The target is a four helix bundle protein from Candidatus Wildermuthbacteria.

Target sequence: MNLNRWKTFTKSQQLLMIGSEIMRANVWQRKDDEKFLGALERGMHLIKLCQLDEKWQNAKAMLAGLQEEFQKFSTKSRVDDTSVLYRAL

Starting binder sequence: SNLLSEEEQKDVEELLKSMDGKTKKIVEDLLKRAQKIFEKAEEKGIDDPEVVAAMKQLVLAAVQMLASGNSNPAIILSLILKLLQGLLN

In silico complex, binder last:
Amino acid sequence: MNLNRWKTFTKSQQLLMIGSEIMRANVWQRKDDEKFLGALERGMHLIKLCQLDEKWQNAKAMLAGLQEEFQKFSTKSRVDDTSVLYRAL
Amino acid sequence: SNLLSEEEQKDVEELLKSMDGKTKKIVEDLLKRAQKIFEKAEEKGIDDPEVVAAMKQLVLAAVQMLASGNSNPAIILSLILKLLQGLLN
Repeated sequence: MNLNRWKTFTKSQQLLMIGSEIMRANVWQRKDDEKFLGALERGMHLIKLCQLDEKWQNAKAMLAGLQEEFQKFSTKSRVDDTSVLYRAL
Repeated sequence: SNLLSEEEQKDVEELLKSMDGKTKKIVEDLLKRAQKIFEKAEEKGIDDPEVVAAMKQLVLAAVQMLASGNSNPAIILSLILKLLQGLLN
């Protein structure tokens, strides 16, 4: 996915495409490490494209936080997952 | 107003019957948080049908994945909820 093509999608379409990679990561977690990490990496790439798209100019902090969460699952998935469960605030 | 229609709420209730008590509480927490995000969107005047449809699609997909029993709740709660908040911006 390149930036020019990415910009042609609506904000809602872009979110659903990122959501797709989250769902794919969930399917492969603890079943196929390569497919799991691949989904997270594709999702993080789409988040970077959002950071370059002016449709998201008011959401930079949210996008940075989302990318950080993807990175945490990318590293913590190789450890027991009980440490990544957040309490509801 | 309610993010999920009465028909969609019925569909979710059927899925809840297939879940163990732990998973059921997680799904109920997801739905409560998603509803709060939607209510905040309404307060901000965000009523675009495409945005609302995207919120519904993400929530229903997350519920279905949690109902399958092959999901990590931390991924769903952390990443999906953060995506929903992105629609507010």

All structures and binding effects described here are computed, not measured.

## Trial 1: Positions 54 and 82

What do Ala54Leu and Lys82Asp do to the starting binder, the first template?

They are predicted to weaken binding greatly and are dropped. Binder Ala54 rests on target Leu16, and binder Lys82 on target Gly65, Leu66 and Glu69; the variant has no reliable placement. Aspartate may repel Glu69, or leucine may crowd Leu16.

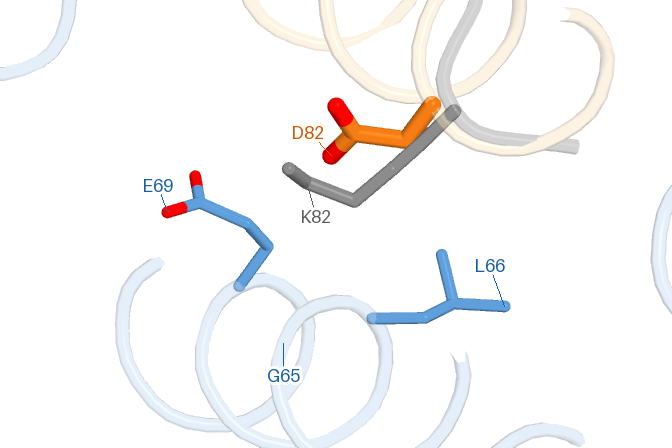
Lys82Asp overlaid on the template's pose, with the old side chain gray, the new one orange, and target Gly65, Leu66 and Glu69 blue. Dashes in these pictures mark polar contacts in a single prediction; the text goes by what most predictions agree on, which may be fewer bonds.

## Trial 2: Position 61

How does Ala61Gly, in binder helix 3, fare?

It is expected to enhance affinity and enters the template. Alanine presses against target Met23, which glycine only grazes, while binder Met65 gains contact with target Val27 and binder Leu87 with target Ser12. Removing the methyl group may let the helices settle closer.

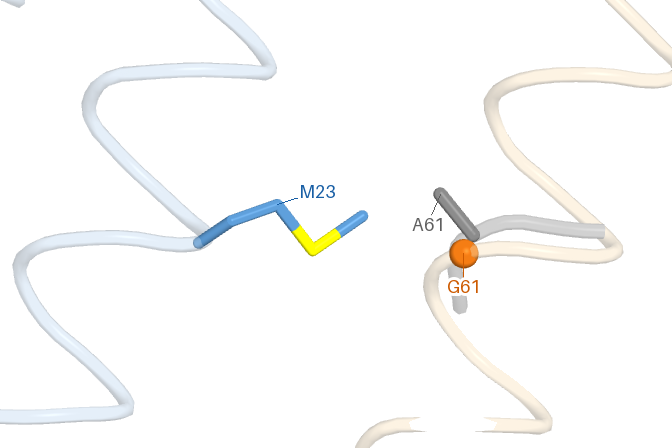
Ala61Gly beside target Met23.

## Trial 3: Position 79

What follows from Leu79Phe in binder helix 4?

The variant scores far below the template, so leucine stays. Phenylalanine keeps leucine's contacts with target Ile22, Glu69, Phe70 and Phe73 and adds Leu66. Other contacts disappear, including binder Asn72's backbone hydrogen bond to target Asn26, suggesting that the ring is too bulky for this largely hydrophobic site.

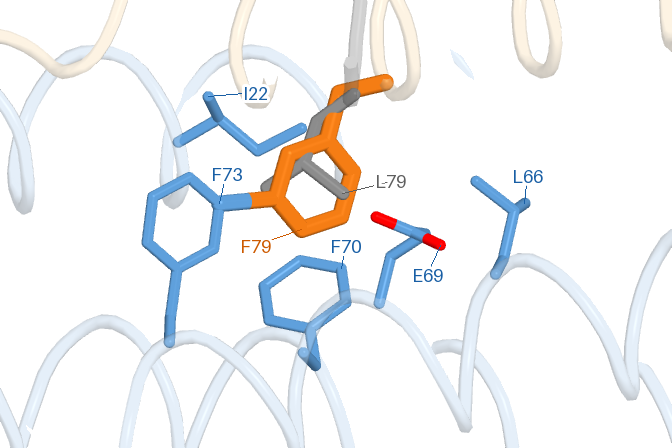
Leu79Phe among target Ile22, Leu66, Glu69, Phe70 and Phe73.

## Trial 4: Positions 54 and 83

What happens when Ala54Trp accompanies Leu83Asp?

The result is a much poorer predicted binder and is discarded. No dependable pose emerges. Binder Leu83 lies among target Leu15, Ile18, Ile22 and Leu66, where burying a charge would probably be costly. Tryptophan may also be too large for alanine's place against target Leu16.

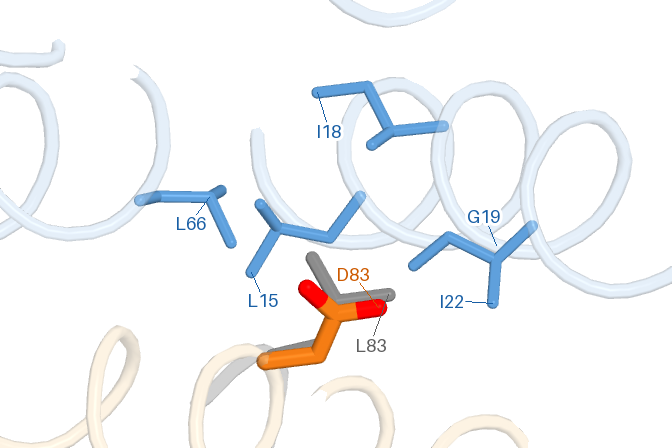
Leu83Asp overlaid on the template's pose, near target Leu15, Ile18, Ile22 and Leu66.

## Trial 5: Positions 51 and 72

How do Val51Tyr and Asn72His affect the design?

They are expected to reduce affinity sharply, and neither is kept. Binder residue 51 only brushes target Ser12, before and after. In the binder's loop, histidine still touches target Asn26 and Gln29 but lacks asparagine's hydrogen bond to Gln29. Such modest changes do not readily explain the drop.

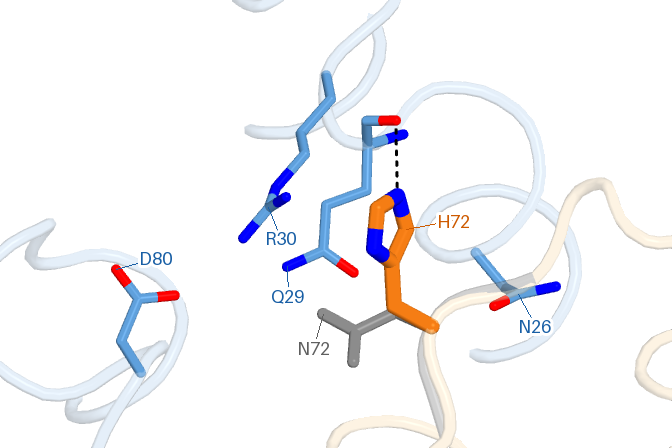
Asn72His near target Asn26, Gln29 and Arg30.

## Trial 6: Positions 82 and 87

What comes of Lys82Leu with Leu87Phe, both in helix 4?

The pair is predicted to strengthen binding and is carried forward. Both keep their partners: target Leu66 and Glu69 for binder residue 82, and target Ser12 and Leu15 for binder residue 87. Better hydrophobic packing may outweigh binder Ser78's lost hydrogen bond to Glu69, though neither mutation can be credited alone.

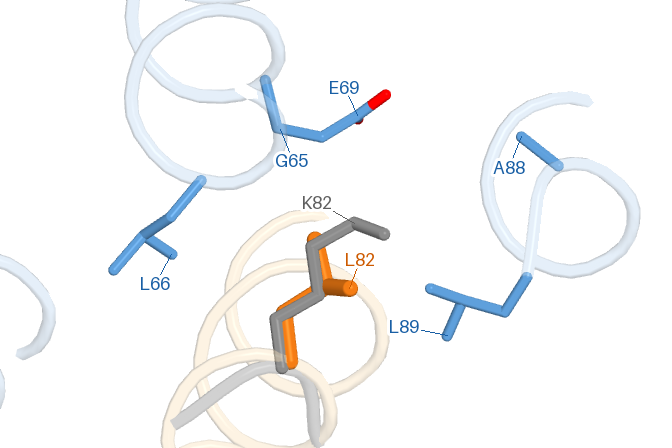
Lys82Leu beside target Gly65, Leu66 and Glu69.

## Trial 7: Positions 50 and 61

Where do Glu50Ile and Gly61Ala leave the binder?

It scores far below the template, which stands. Binder Glu50 hydrogen-bonds to target Thr10 and touches Ser12, whereas isoleucine finds no lasting partner and the binder shifts. The restored alanine, like glycine, hardly reaches target Met23. Losing a polar anchor and undoing Ala61Gly may both contribute.

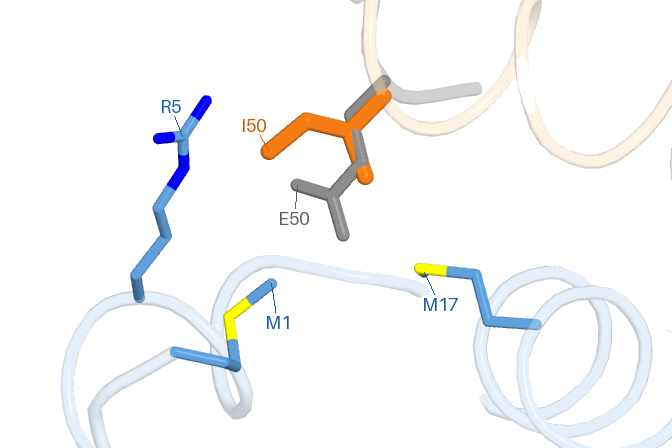
Glu50Ile with the template overlaid on the variant's pose, near target Met1, Arg5 and Met17.

## Trial 8: Positions 33 and 58

What is the effect of Arg33Leu plus Leu58Ala?

Predicted binding weakens greatly, and both are left behind. Binder Arg33, in helix 2, hydrogen-bonds to target Tyr86, which leucine's side chain cannot do. Binder Leu58 covers target Leu16, while alanine merely skims Ser20 and Met23 in a different pose. Either loss could unseat the binder.

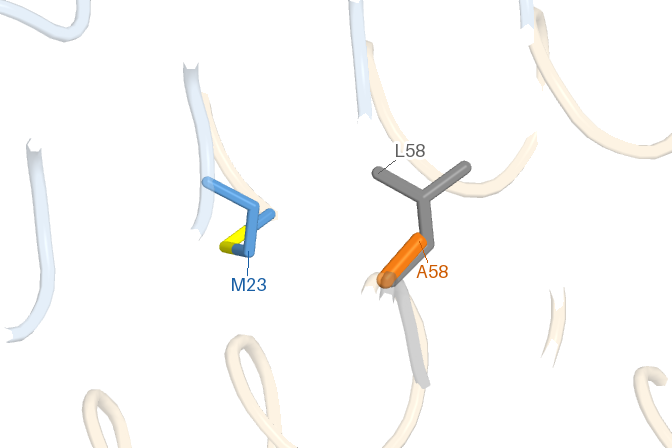
Leu58Ala with the template overlaid on the variant's pose, near target Met23.

## Trial 9: Positions 78 and 79

How do the neighboring mutations Ser78Arg and Leu79Ile perform?

They give a far better predicted binder, which becomes the template. Where serine touches target Phe73, arginine forms a salt bridge with target Glu69, despite the target's positive Lys72 nearby. Isoleucine retains target Ile22, Glu69 and Phe70 but releases Phe73. Binder Ser68 gains a hydrogen bond to target Asn26 as binder Asn72 loses its own. The gain could reflect charge pairing, isoleucine's shape or both.

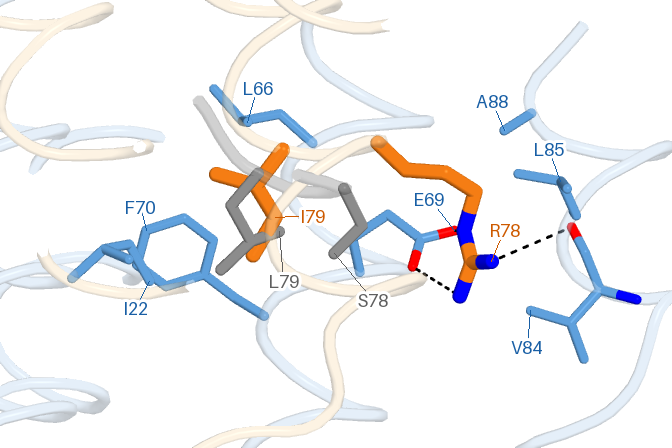
Ser78Arg and Leu79Ile with target Ile22, Leu66, Glu69 and Phe70.

## Trial 10: Positions 70 and 72

What do Asn70Lys and Asn72Asp do in the binder's loop?

Expected affinity stays about the same, so the template is retained. Lysine keeps asparagine's hydrogen bond to target Asn26 and adds bonds to Val27, Gln29 and Arg30. Binder residue 72, previously without a steady partner, forms a salt bridge with target Lys76. Solvent exposure, or repulsion between the new lysine and target Lys31, may cancel these gains.

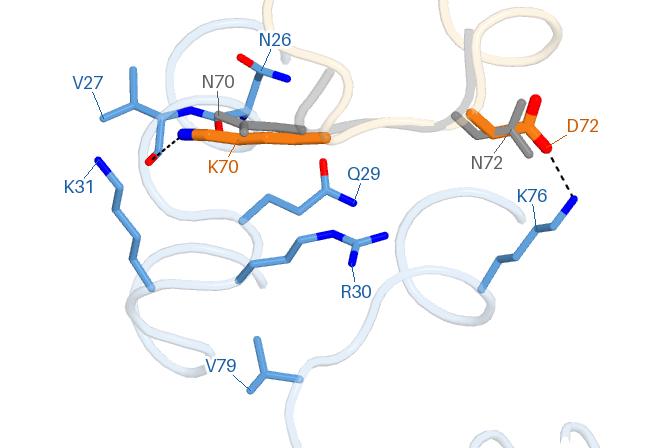
Asn70Lys and Asn72Asp near target Asn26, Gln29, Lys31 and Lys76.

## Trial 11: Positions 50 and 83

How does the binder respond to Glu50Asp and Leu83Gln?

It scores far below the template, and neither is adopted. The variant cannot be placed with confidence. Aspartate may be too short for glutamate's hydrogen bonds to target Thr10 and Ser12, and polar glutamine probably suits target Leu15, Ile18 and Leu66 less well than leucine does.

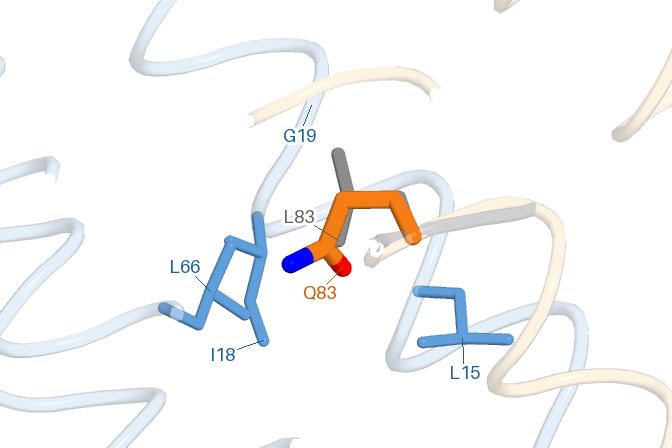
Leu83Gln overlaid on the template's pose, near target Leu15, Ile18 and Leu66.

## Trial 12: Position 78

What does Arg78Lys change?

The variant scores about level with the template, and arginine stays. Lysine still lies against target Glu69 but has neither the salt bridge nor the close approach to target Lys72. These effects may offset each other, and the bridge itself appears dispensable.

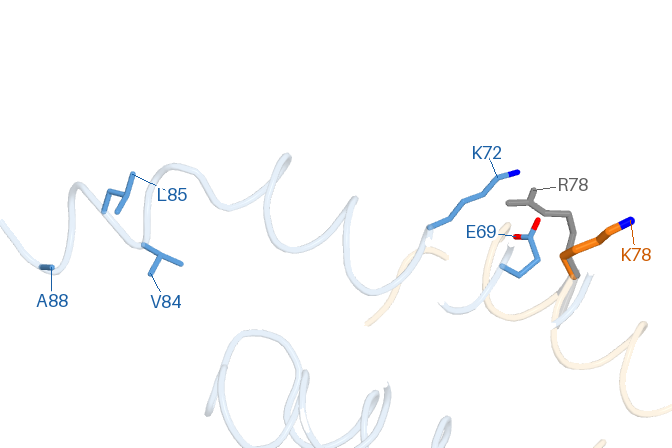
Arg78Lys beside target Glu69 and Lys72.

## Trial 13: Positions 76 and 83

What results from Ile76Lys together with Leu83Glu?

The pair is expected to reduce affinity greatly and is rejected. Binder residue 76 leaves target Phe73, and binder residue 83 leaves target Leu15, Ile18 and Leu66. Both make only glancing contacts in a different pose, plausibly because these hydrophobic surfaces cannot compensate for stripping water from a charge.

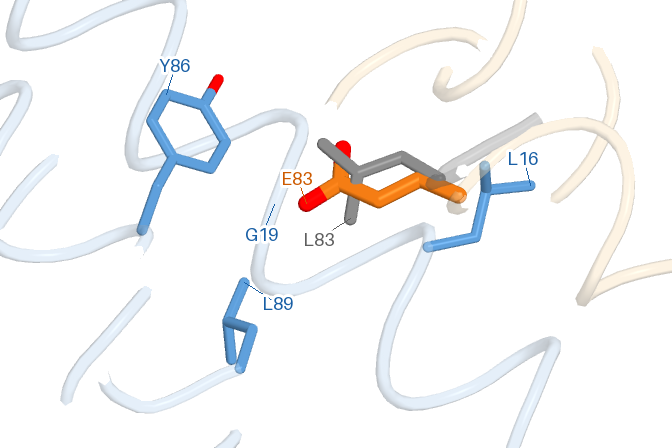
Leu83Glu with the template overlaid on the variant's pose, near target Leu16, Gly19, Tyr86 and Leu89.

## Trial 14: Position 70

How does Asn70Lys behave alone?

Predicted binding is essentially unchanged, and the template keeps asparagine. The hydrogen bond moves from the backbone of target Asn26 to that of Val27, and lysine approaches target Lys31. This looks like a roughly even trade.

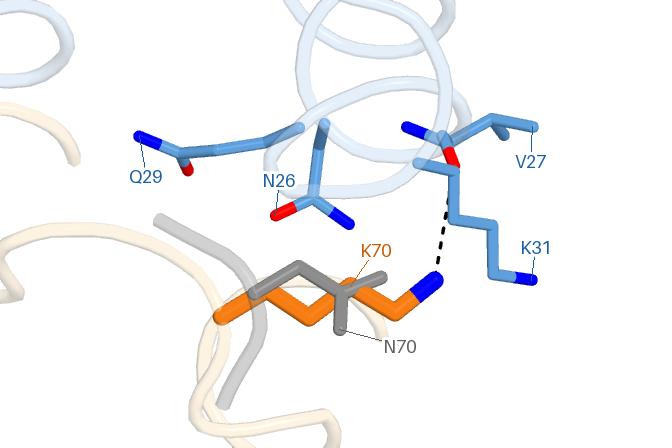
Asn70Lys near target Asn26, Val27 and Lys31.

## Trial 15: Positions 54 and 78

What happens with Ala54Thr and Arg78Ala?

They make a much poorer predicted binder and are set aside. Threonine touches target Met17 as well as Leu16, while alanine loses arginine's hold on target Glu69. The binder shifts, giving up hydrogen bonds to target Ser12 and Asn26. Added bulk at 54 or the shortened side chain at 78 could be responsible.

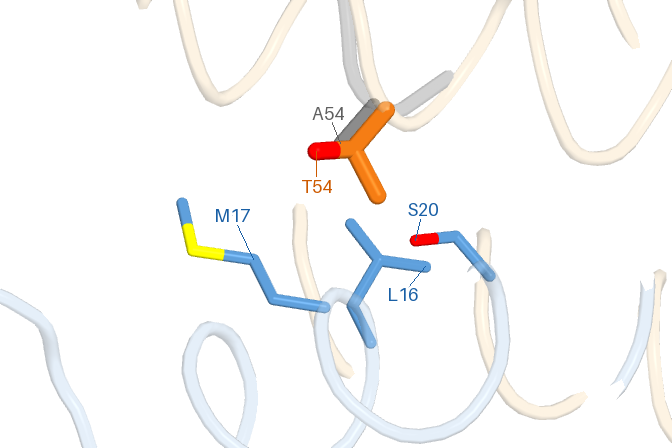
Ala54Thr with the template overlaid on the variant's pose, near target Leu16, Met17 and Ser20.

## Trial 16: Positions 22 and 68

How do Lys22Arg and Ser68Phe fare together?

They are predicted to weaken binding severely, so the template stands. No trustworthy pose is found. Binder Lys22 scarcely meets target Asp80, whereas binder Ser68 hydrogen-bonds to target Asn26. Replacing that hydroxyl with a large ring seems the likelier cause, though it is not tested alone.

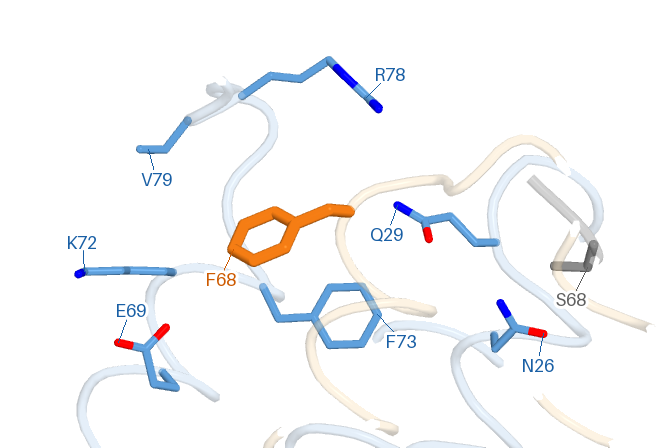
Ser68Phe overlaid on the template's pose, near target Asn26, Gln29 and Phe73.

## The resulting design

The best design comes from trial 9 and scores far above the start. It carries Ala61Gly, Ser78Arg, Leu79Ile, Lys82Leu and Leu87Phe.

Final binder sequence: SNLLSEEEQKDVEELLKSMDGKTKKIVEDLLKRAQKIFEKAEEKGIDDPEVVAAMKQLVLGAVQMLASGNSNPAIILRIILLLLQGFLN

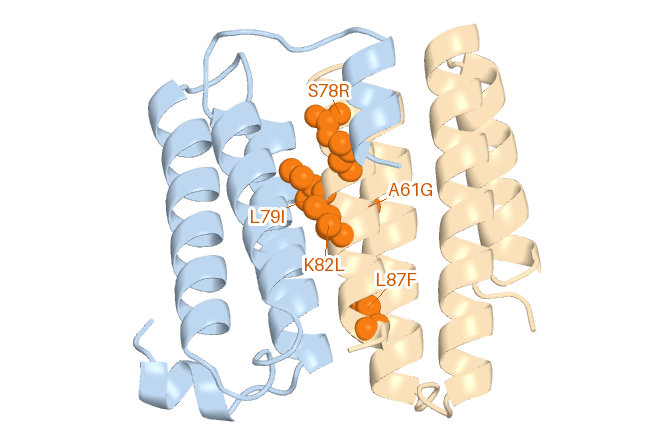
The final complex, with the target pale blue, the binder pale orange and side chains that differ from the start as orange spheres.

What does this target want from a binder?

The predictions favor a hydrophobic face on binder helix 4: Ile76 against target Phe73, Ile79 against target Ile22 and Phe70, Leu82 and Leu83 around target Leu66, and Phe87 against target Leu15. Beside that face, arginine or lysine at binder position 78 suits target Glu69.

On binder helix 3, they favor glycine at 61 opposite target Met23, with Ala54 and Leu58 on target Leu16. Hydrogen bonds flank this patch, from binder Glu50 to target Thr10 and Ser12, and from binder Ser68 to target Asn26.

They disfavor phenylalanine at binder position 79. On the less certain evidence of paired mutations, they also disfavor polar or charged residues at 83, larger residues at 54, lysine at 76, aspartate at 82 and a bulky ring at 68. The charges tried at loop positions 70 and 72 bring no predicted benefit.